The target was a bacterial VapC toxin family PIN domain ribonuclease.

Target sequence: MKPSILDTDILSEFLRGNPKVIANVDEYLKEYGFISLSIITYYEILNGLLYKDARKQLTRFENFVELNKVITLTLPMAKTAALIQANLRKDGTEIGHTDTLIAGIAVTSKLQLVTNNTDHFKRIKGLEIANWTK

Starting minibinder: MPSFSKEDLEEALELLEAGDPDEGERAIEILAENGLGSLAFAAAFQASDTDDDEEFRRAVYAAAVELVEEFLEEYDQ

Predicted structure:
């Protein structure tokens, strides 16, 4: 499998127990020993768990994150994300700001982005994508 | 998909439905050997919140039964 970073929707499907996502995550873990997620994805899942007051789920998520890798947003990544969105805006195909930040992290880190939202990301040059729900 | 044995998943299902800690532990080992080790984590994440360890364990096994059943249904697709 290619070195990869998981988008929020894929990680959410993993936590929900999606069979195809679980199988792909376990195959990836056998090869790499950990998964990677962006700080943006961490924020989005944590926000949802805090909103629901899901205390035990939050503790399990934090323990899971501790055994895995969170990739922070650096200046080069933010610059890459800004360039991506500027180009998409010029083409009239703008995507959400959190999606462009995730893309900037993936491109700069040279990681394949794993997402079910392939339509948003397929237009981004230099970004490899995969869908683990398939 | 990683390769898995339908017979192994059916055995894991029977062990989870028994509800005994030793059998539940063996079921989790069977799932890991079949490339589904993260299924136990997903089941624990979905289990009902409770402070009672024994009640929580039973809730995890019930959630795992549902996830294994979903896997077996996808296998026949």
């Amino acid at each position: 499998m290619k070195p990869s970073i998981l988008d929020t929707d894929i990680l959410s499907e993993f936590l929900r127990g999606n069979p195809k996502v679980i199988a792909n995550v376990d195959e990836y873990l056998k090869e790499y020993g950990f998964i990677s997620l962006s700080i943006i994805t961490y924020y989005e899942i944590l926000n949802g768990l805090l909103y629901k007051d899901a205390r035990k789920q939050l503790t399990r998520f934090e323990n899971f994150v501790e055994l895995n890798k969170v990739i922070t947003l650096t200046l080069p990544m933010a610059k890459t994300a800004a360039l991506i969105q500027a180009n998409l805006r010029k083409d009239g195909t703008e995507i959400g700001h959190t999606d462009t930040l995730i893309a900037g992290i993936a491109v700069t880190s040279k990681l394949q982005l794993v997402t079910n939202n392939t339509d948003h990301f397929k237009r981004i040059k230099g970004l490899e994508i995969a869908n683990w729900t398939k | 998909m990683p390769s898995f044995s339908k017979e192994d998943l059916e055995e894991a299902l029977e062990l989870l439905e028994a509800g005994d800690p030793d059998e539940g532990e063996r079921a989790i080992e069977i799932l890991a050997e079949n490339g589904l080790g993260s299924l136990a984590f997903a089941a624990a994440f979905q289990a009902s919140d409770t402070d009672d360890d024994e009640e929580f364990r039973r809730a995890v096994y019930a959630a795992a039964v549902e996830l294994v059943e979903e896997f077996l249904e996808e296998y026949d697709q």

All structures and effects on binding described here were predicted by a model, not measured at the bench.

The first mutant introduced G35R and L67F into the starting binder, the initial parent. Loop residue G35 had grazed target D26, and L67 in helix 4 had rested against target G17. Predicted binding was greatly reduced. The mutant could not be placed reliably, so neither substitution could be singled out.

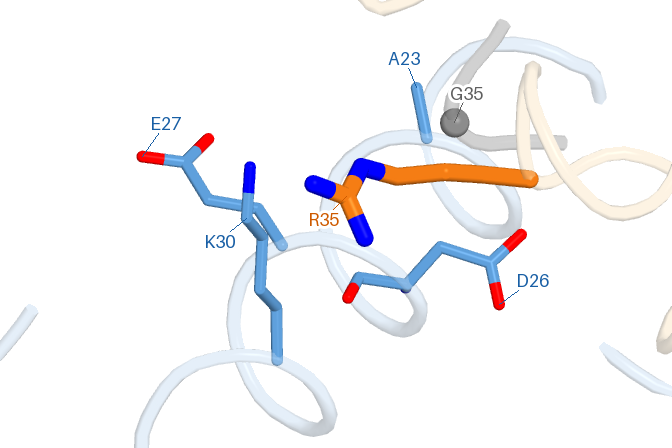
G35R overlaid on the parent's pose, with the old residue in gray, the new in orange and target A23, D26, E27 and K30 in blue. These views use one predicted model apiece and draw its polar contacts as dashes; the text goes by what most predictions agree on, which may be fewer bonds.

Next came L39Y with T50Y. L39 in helix 3 had brushed target I22 and D26, while loop residue T50 had made a backbone hydrogen bond to target K56. The pair was predicted to be very harmful. No convincing complex emerged, possibly because one of the rings lacked room.

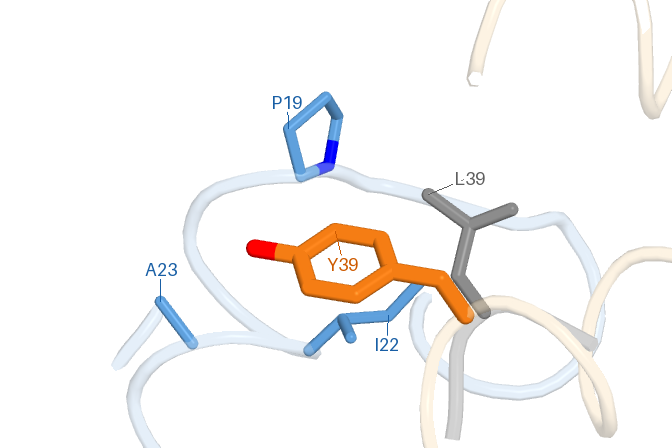
L39Y beside target P19, I22 and A23.

S38R and L67D replaced a helix 3 serine that touched target F14 and hydrogen-bonded to target D26, and the leucine over target G17. Predicted binding was sharply reduced, and the binder's placement became uncertain. Either new charge may have been costly beside nonpolar surface.

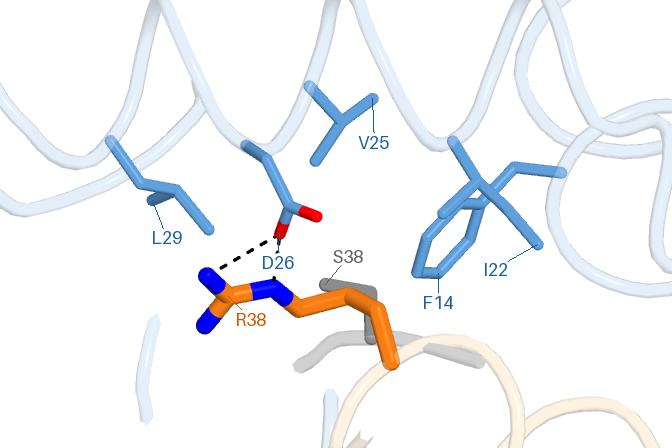
S38R among target F14, I22, V25, D26 and L29.

F41A and F71L shrank two aromatic residues. F41 in helix 3 had nestled among target F14, L15, R60 and F64, and F71 in helix 4 had covered target P19 and I22. This was predicted to be highly harmful, leaving no dependable binding mode. Lost hydrophobic packing was the likely cause, though each substitution's share was unknown.

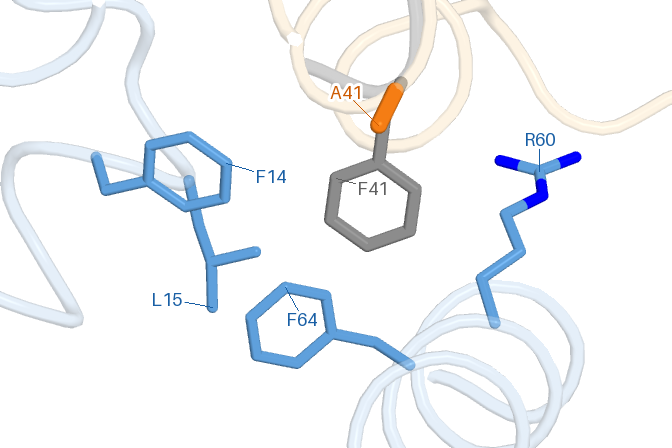
F41A facing target F14, L15, R60 and F64.

A42I and A44Q enlarged two helix 3 alanines. A42 had only just reached target F14, L15, G17 and I22, and A44 had skimmed target R60. Predicted binding was improved, and this mutant became the parent. I42 packed against target F14 and I22, whereas Q44 still hardly met target R60, and binder Q46 lost its packing with target R16. Filling hydrophobic space at position 42 was a plausible explanation, but was not tested alone.

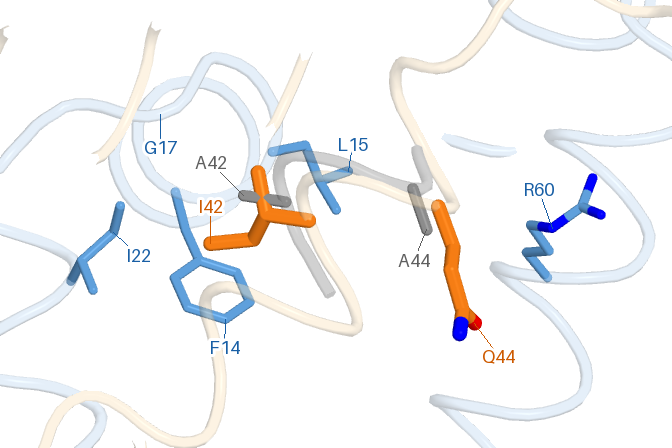
A42I and A44Q with target F14, L15, G17, I22 and R60.

F45V was paired with E70M. In helix 3, F45 had lain against target L15 and Q57, with a backbone hydrogen bond to the latter; in helix 4, E70 had touched target P19. Predicted binding was severely reduced. No trustworthy pose remained, perhaps because valine could not span the surface the ring had covered.

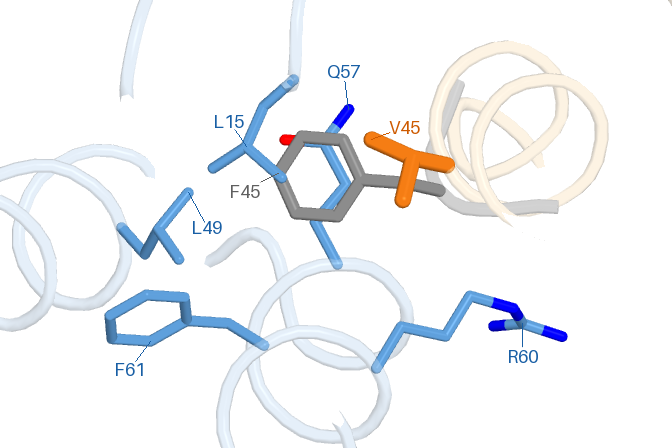
F45V near target L15, L49, Q57, R60 and F61.

L39V alone shortened a leucine that, in this parent, leaned on target I22. It was predicted to be helpful and was carried forward. V39 made only glancing contact with that isoleucine, so the contacts did not explain the gain.

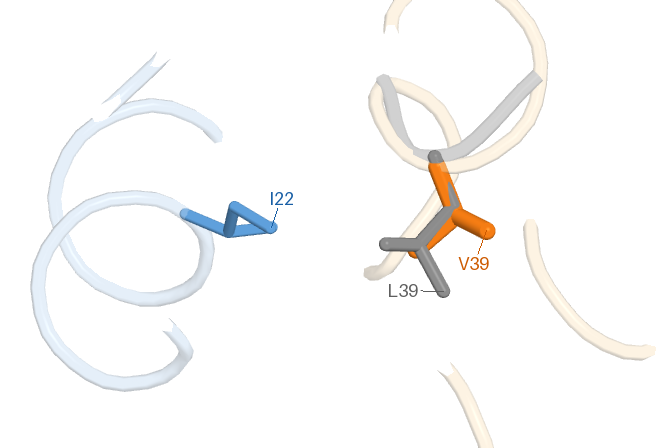
L39V next to target I22.

F41W and I42M altered neighbors that both contacted target F14 and L15, with F41 also reaching target R60 and F64. The combination was predicted to be very harmful. The model found no reliable arrangement, suggesting that this patch could not accommodate the larger ring, the longer chain, or both.

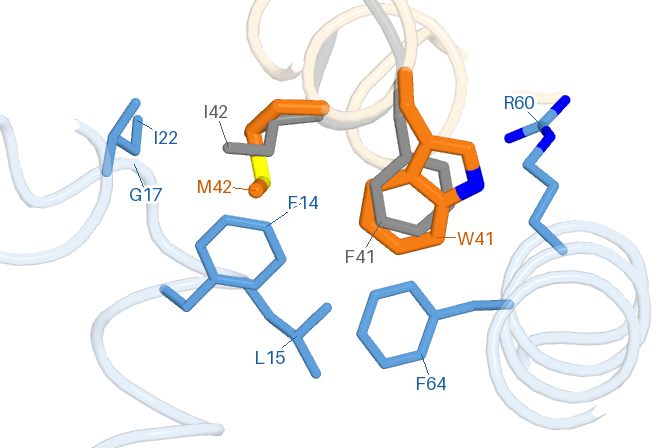
F41W and I42M with target F14, L15, G17, I22, R60 and F64.

I42V and E70S trimmed the isoleucine on target F14 and L15 and the glutamate on target P19. Predicted binding was essentially unchanged, and the parent was retained. V42 met target F14 and I22, S70 scarcely reached target P19, and binder P2 gained contact with target A23. Valine apparently preserved enough branched hydrophobic surface, and the glutamate seemed dispensable.

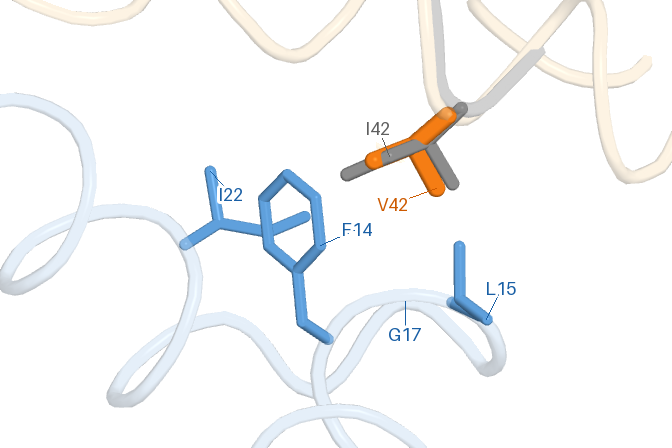
I42V beside target F14, L15, G17 and I22.

S38L and T50N followed. S38 had touched target F14 and hydrogen-bonded to target D26, and T50 had made its backbone hydrogen bond to target K56. Together they were predicted to be helpful, giving a new parent. L38 spread across target F14, I22, V25, D26 and L29, while binder S3 gained hydrogen bonds to target D26 and the target A23 backbone. N50 only brushed target K56, and the binder lost D49 packing and a D51 salt bridge with that lysine, plus F56 packing with target R60. The broader hydrophobic contact and new S3 bonds probably outweighed these losses.

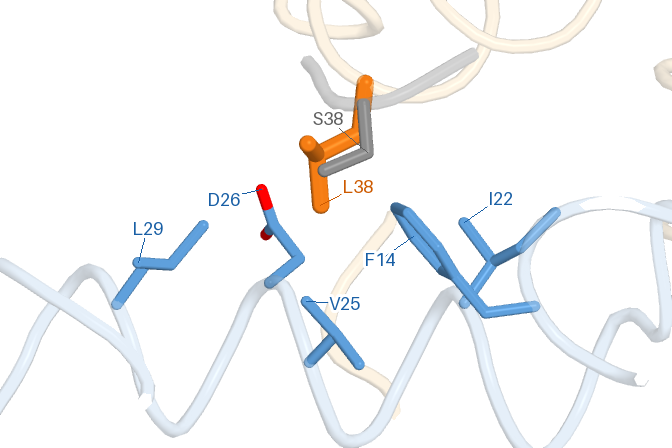
S38L among target F14, I22, V25, D26 and L29.

F45R and D51W replaced the ring on target L15 and Q57 and a loop aspartate with a backbone hydrogen bond to target K56. Predicted binding was greatly reduced, with no well-defined complex. As with F45V, losing the ring was a reasonable suspect, but both mutants carried a second substitution.

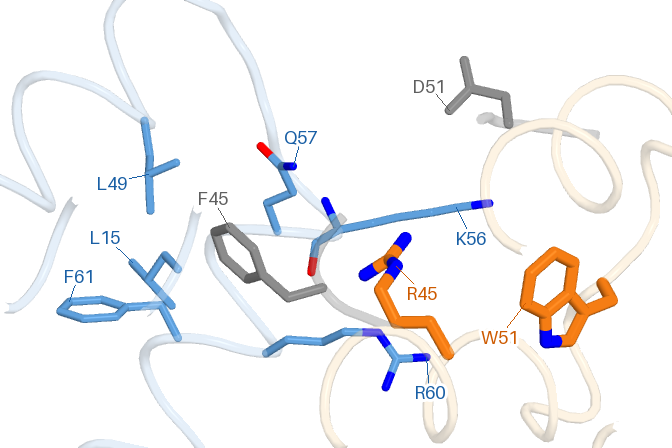
F45R and D51W overlaid on the parent's pose, with target L15, L49, K56, Q57, R60 and F61.

Q44V changed only the glutamine, which by then lay against target R60. It was predicted to be strongly harmful. V44 kept that contact, and binder P2 and D51 regained interactions with target A23 and K56 respectively, but binder S3 lost its hold on target A23 and D26. Valine's weaker helix preference may have shifted the binder; local contacts offered no explanation.

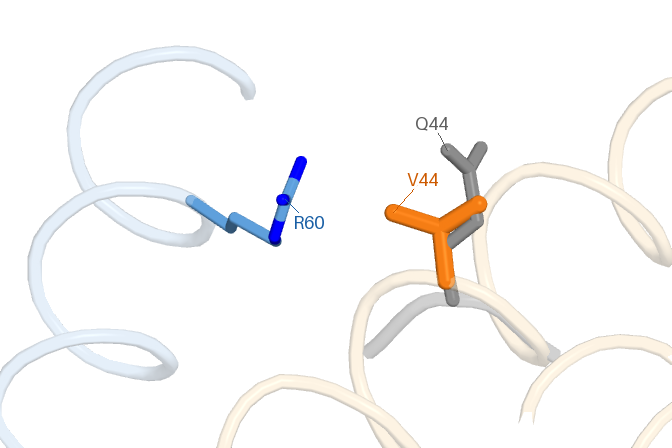
Q44V next to target R60.

At the binder's N-terminus, M1N was combined with S3N. M1 had lacked a steady partner, whereas S3 had hydrogen-bonded to target A23 and D26. Predicted binding was much reduced. Neither asparagine engaged the target consistently, and binder F4 and L38 both lost contact with target I22. New hydrogen bonds from binder Q44, S48 and D49 apparently could not compensate for releasing the N-terminal loop.

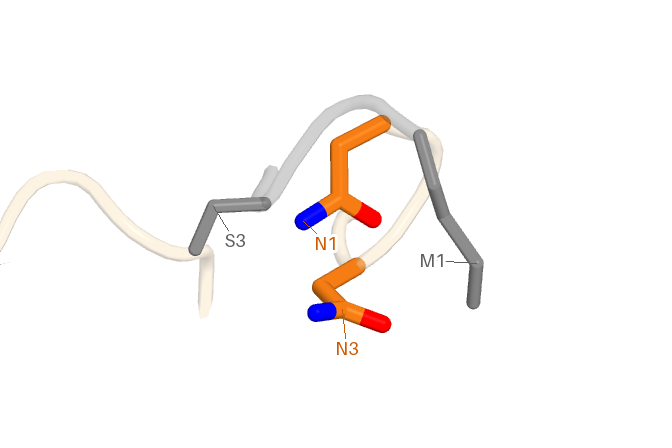
S3N and M1N with the parent overlaid on the new pose, and no target residue near enough to draw.

I42F put a ring in place of the isoleucine seated against target F14, L15 and I22. This single substitution was predicted to be very harmful, and the binder could no longer be positioned with confidence. Since alanine, valine and isoleucine had all been accommodated, phenylalanine was probably too bulky.

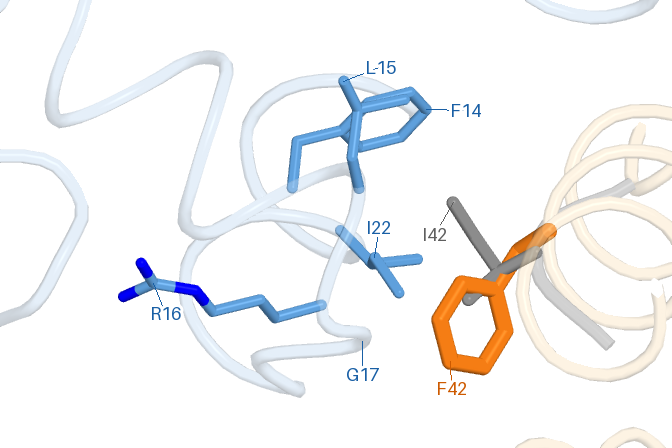
I42F facing target F14, L15, R16, G17 and I22.

M1Y and Q44W made aromatics of the unengaged methionine and the glutamine on target R60. A large reduction in predicted binding followed. Y1 reached target K20 and A23, but W44 hardly touched target R60. Binder S3 lost its hydrogen bond to target D26, and binder I42 lost contact with target L15. Either ring may have unsettled the surrounding fit.

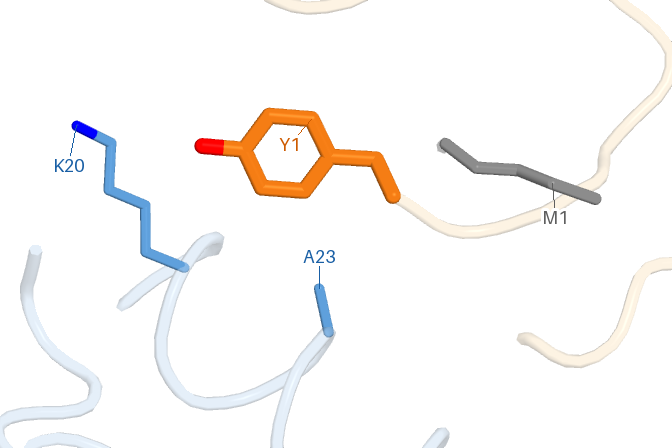
M1Y near target K20 and A23, with the parent overlaid on the new pose.

L38N and E70S changed the leucine spanning target F14, I22, V25, D26 and L29 and a glutamate skirting target G17 and P19. Predicted binding was heavily reduced. N38 hydrogen-bonded to target D26 but otherwise touched only target F14, and binder S3 lost its contacts. Binder S70, D51 and F56 gained interactions with target P19, K56 and R60 respectively. Because E70S had been predicted to be harmless alongside I42V, losing the leucine was the likelier cause.

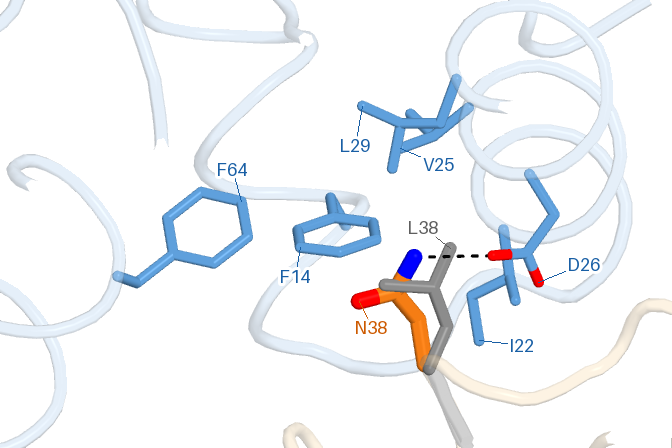
L38N among target F14, I22, V25, D26, L29 and F64.

The best design carried S38L, L39V, A42I, A44Q and T50N. Its predicted binding was greatly improved over the start, and its interface was modelled with confidence.

Final sequence: MPSFSKEDLEEALELLEAGDPDEGERAIEILAENGLGLVAFIAQFQASDNDDDEEFRRAVYAAAVELVEEFLEEYDQ

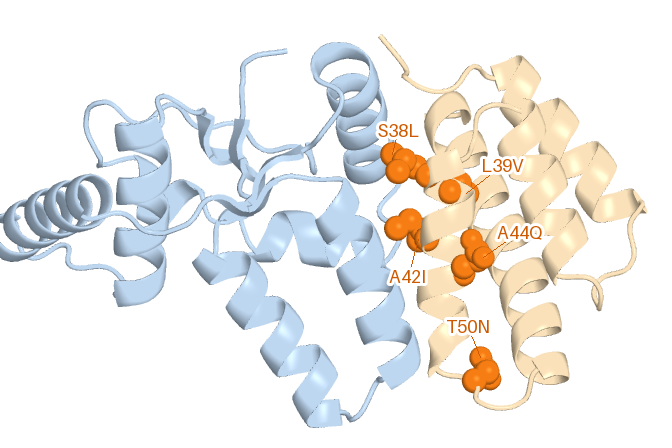
The whole final complex, with the target in pale blue, the binder in pale orange and side chains that differ from the start as orange spheres.

Overall, the predictions favored a closely fitted hydrophobic face on binder helix 3, set against target F14, L15, I22 and their neighbors. That meant leucine rather than a polar residue at 38, a compact branched isoleucine or valine at 42, and valine over leucine at 39. Phenylalanine was favored at 41 and 45, although both were only changed in double mutants. Around this core, the preferred design kept glutamine at 44 beside target R60, serine at 3 for hydrogen bonds to target A23 and D26, and binder L67 and F71 over target G17, P19 and I22. Binder position 70 appeared tolerant.

The predictions argued against phenylalanine at 42 and valine at 44 and, less directly, against resizing F41, replacing the F45 ring or disturbing the binder's N-terminal loop. New polar contacts did not rescue predicted binding in mutants that gave up hydrophobic packing around target I22.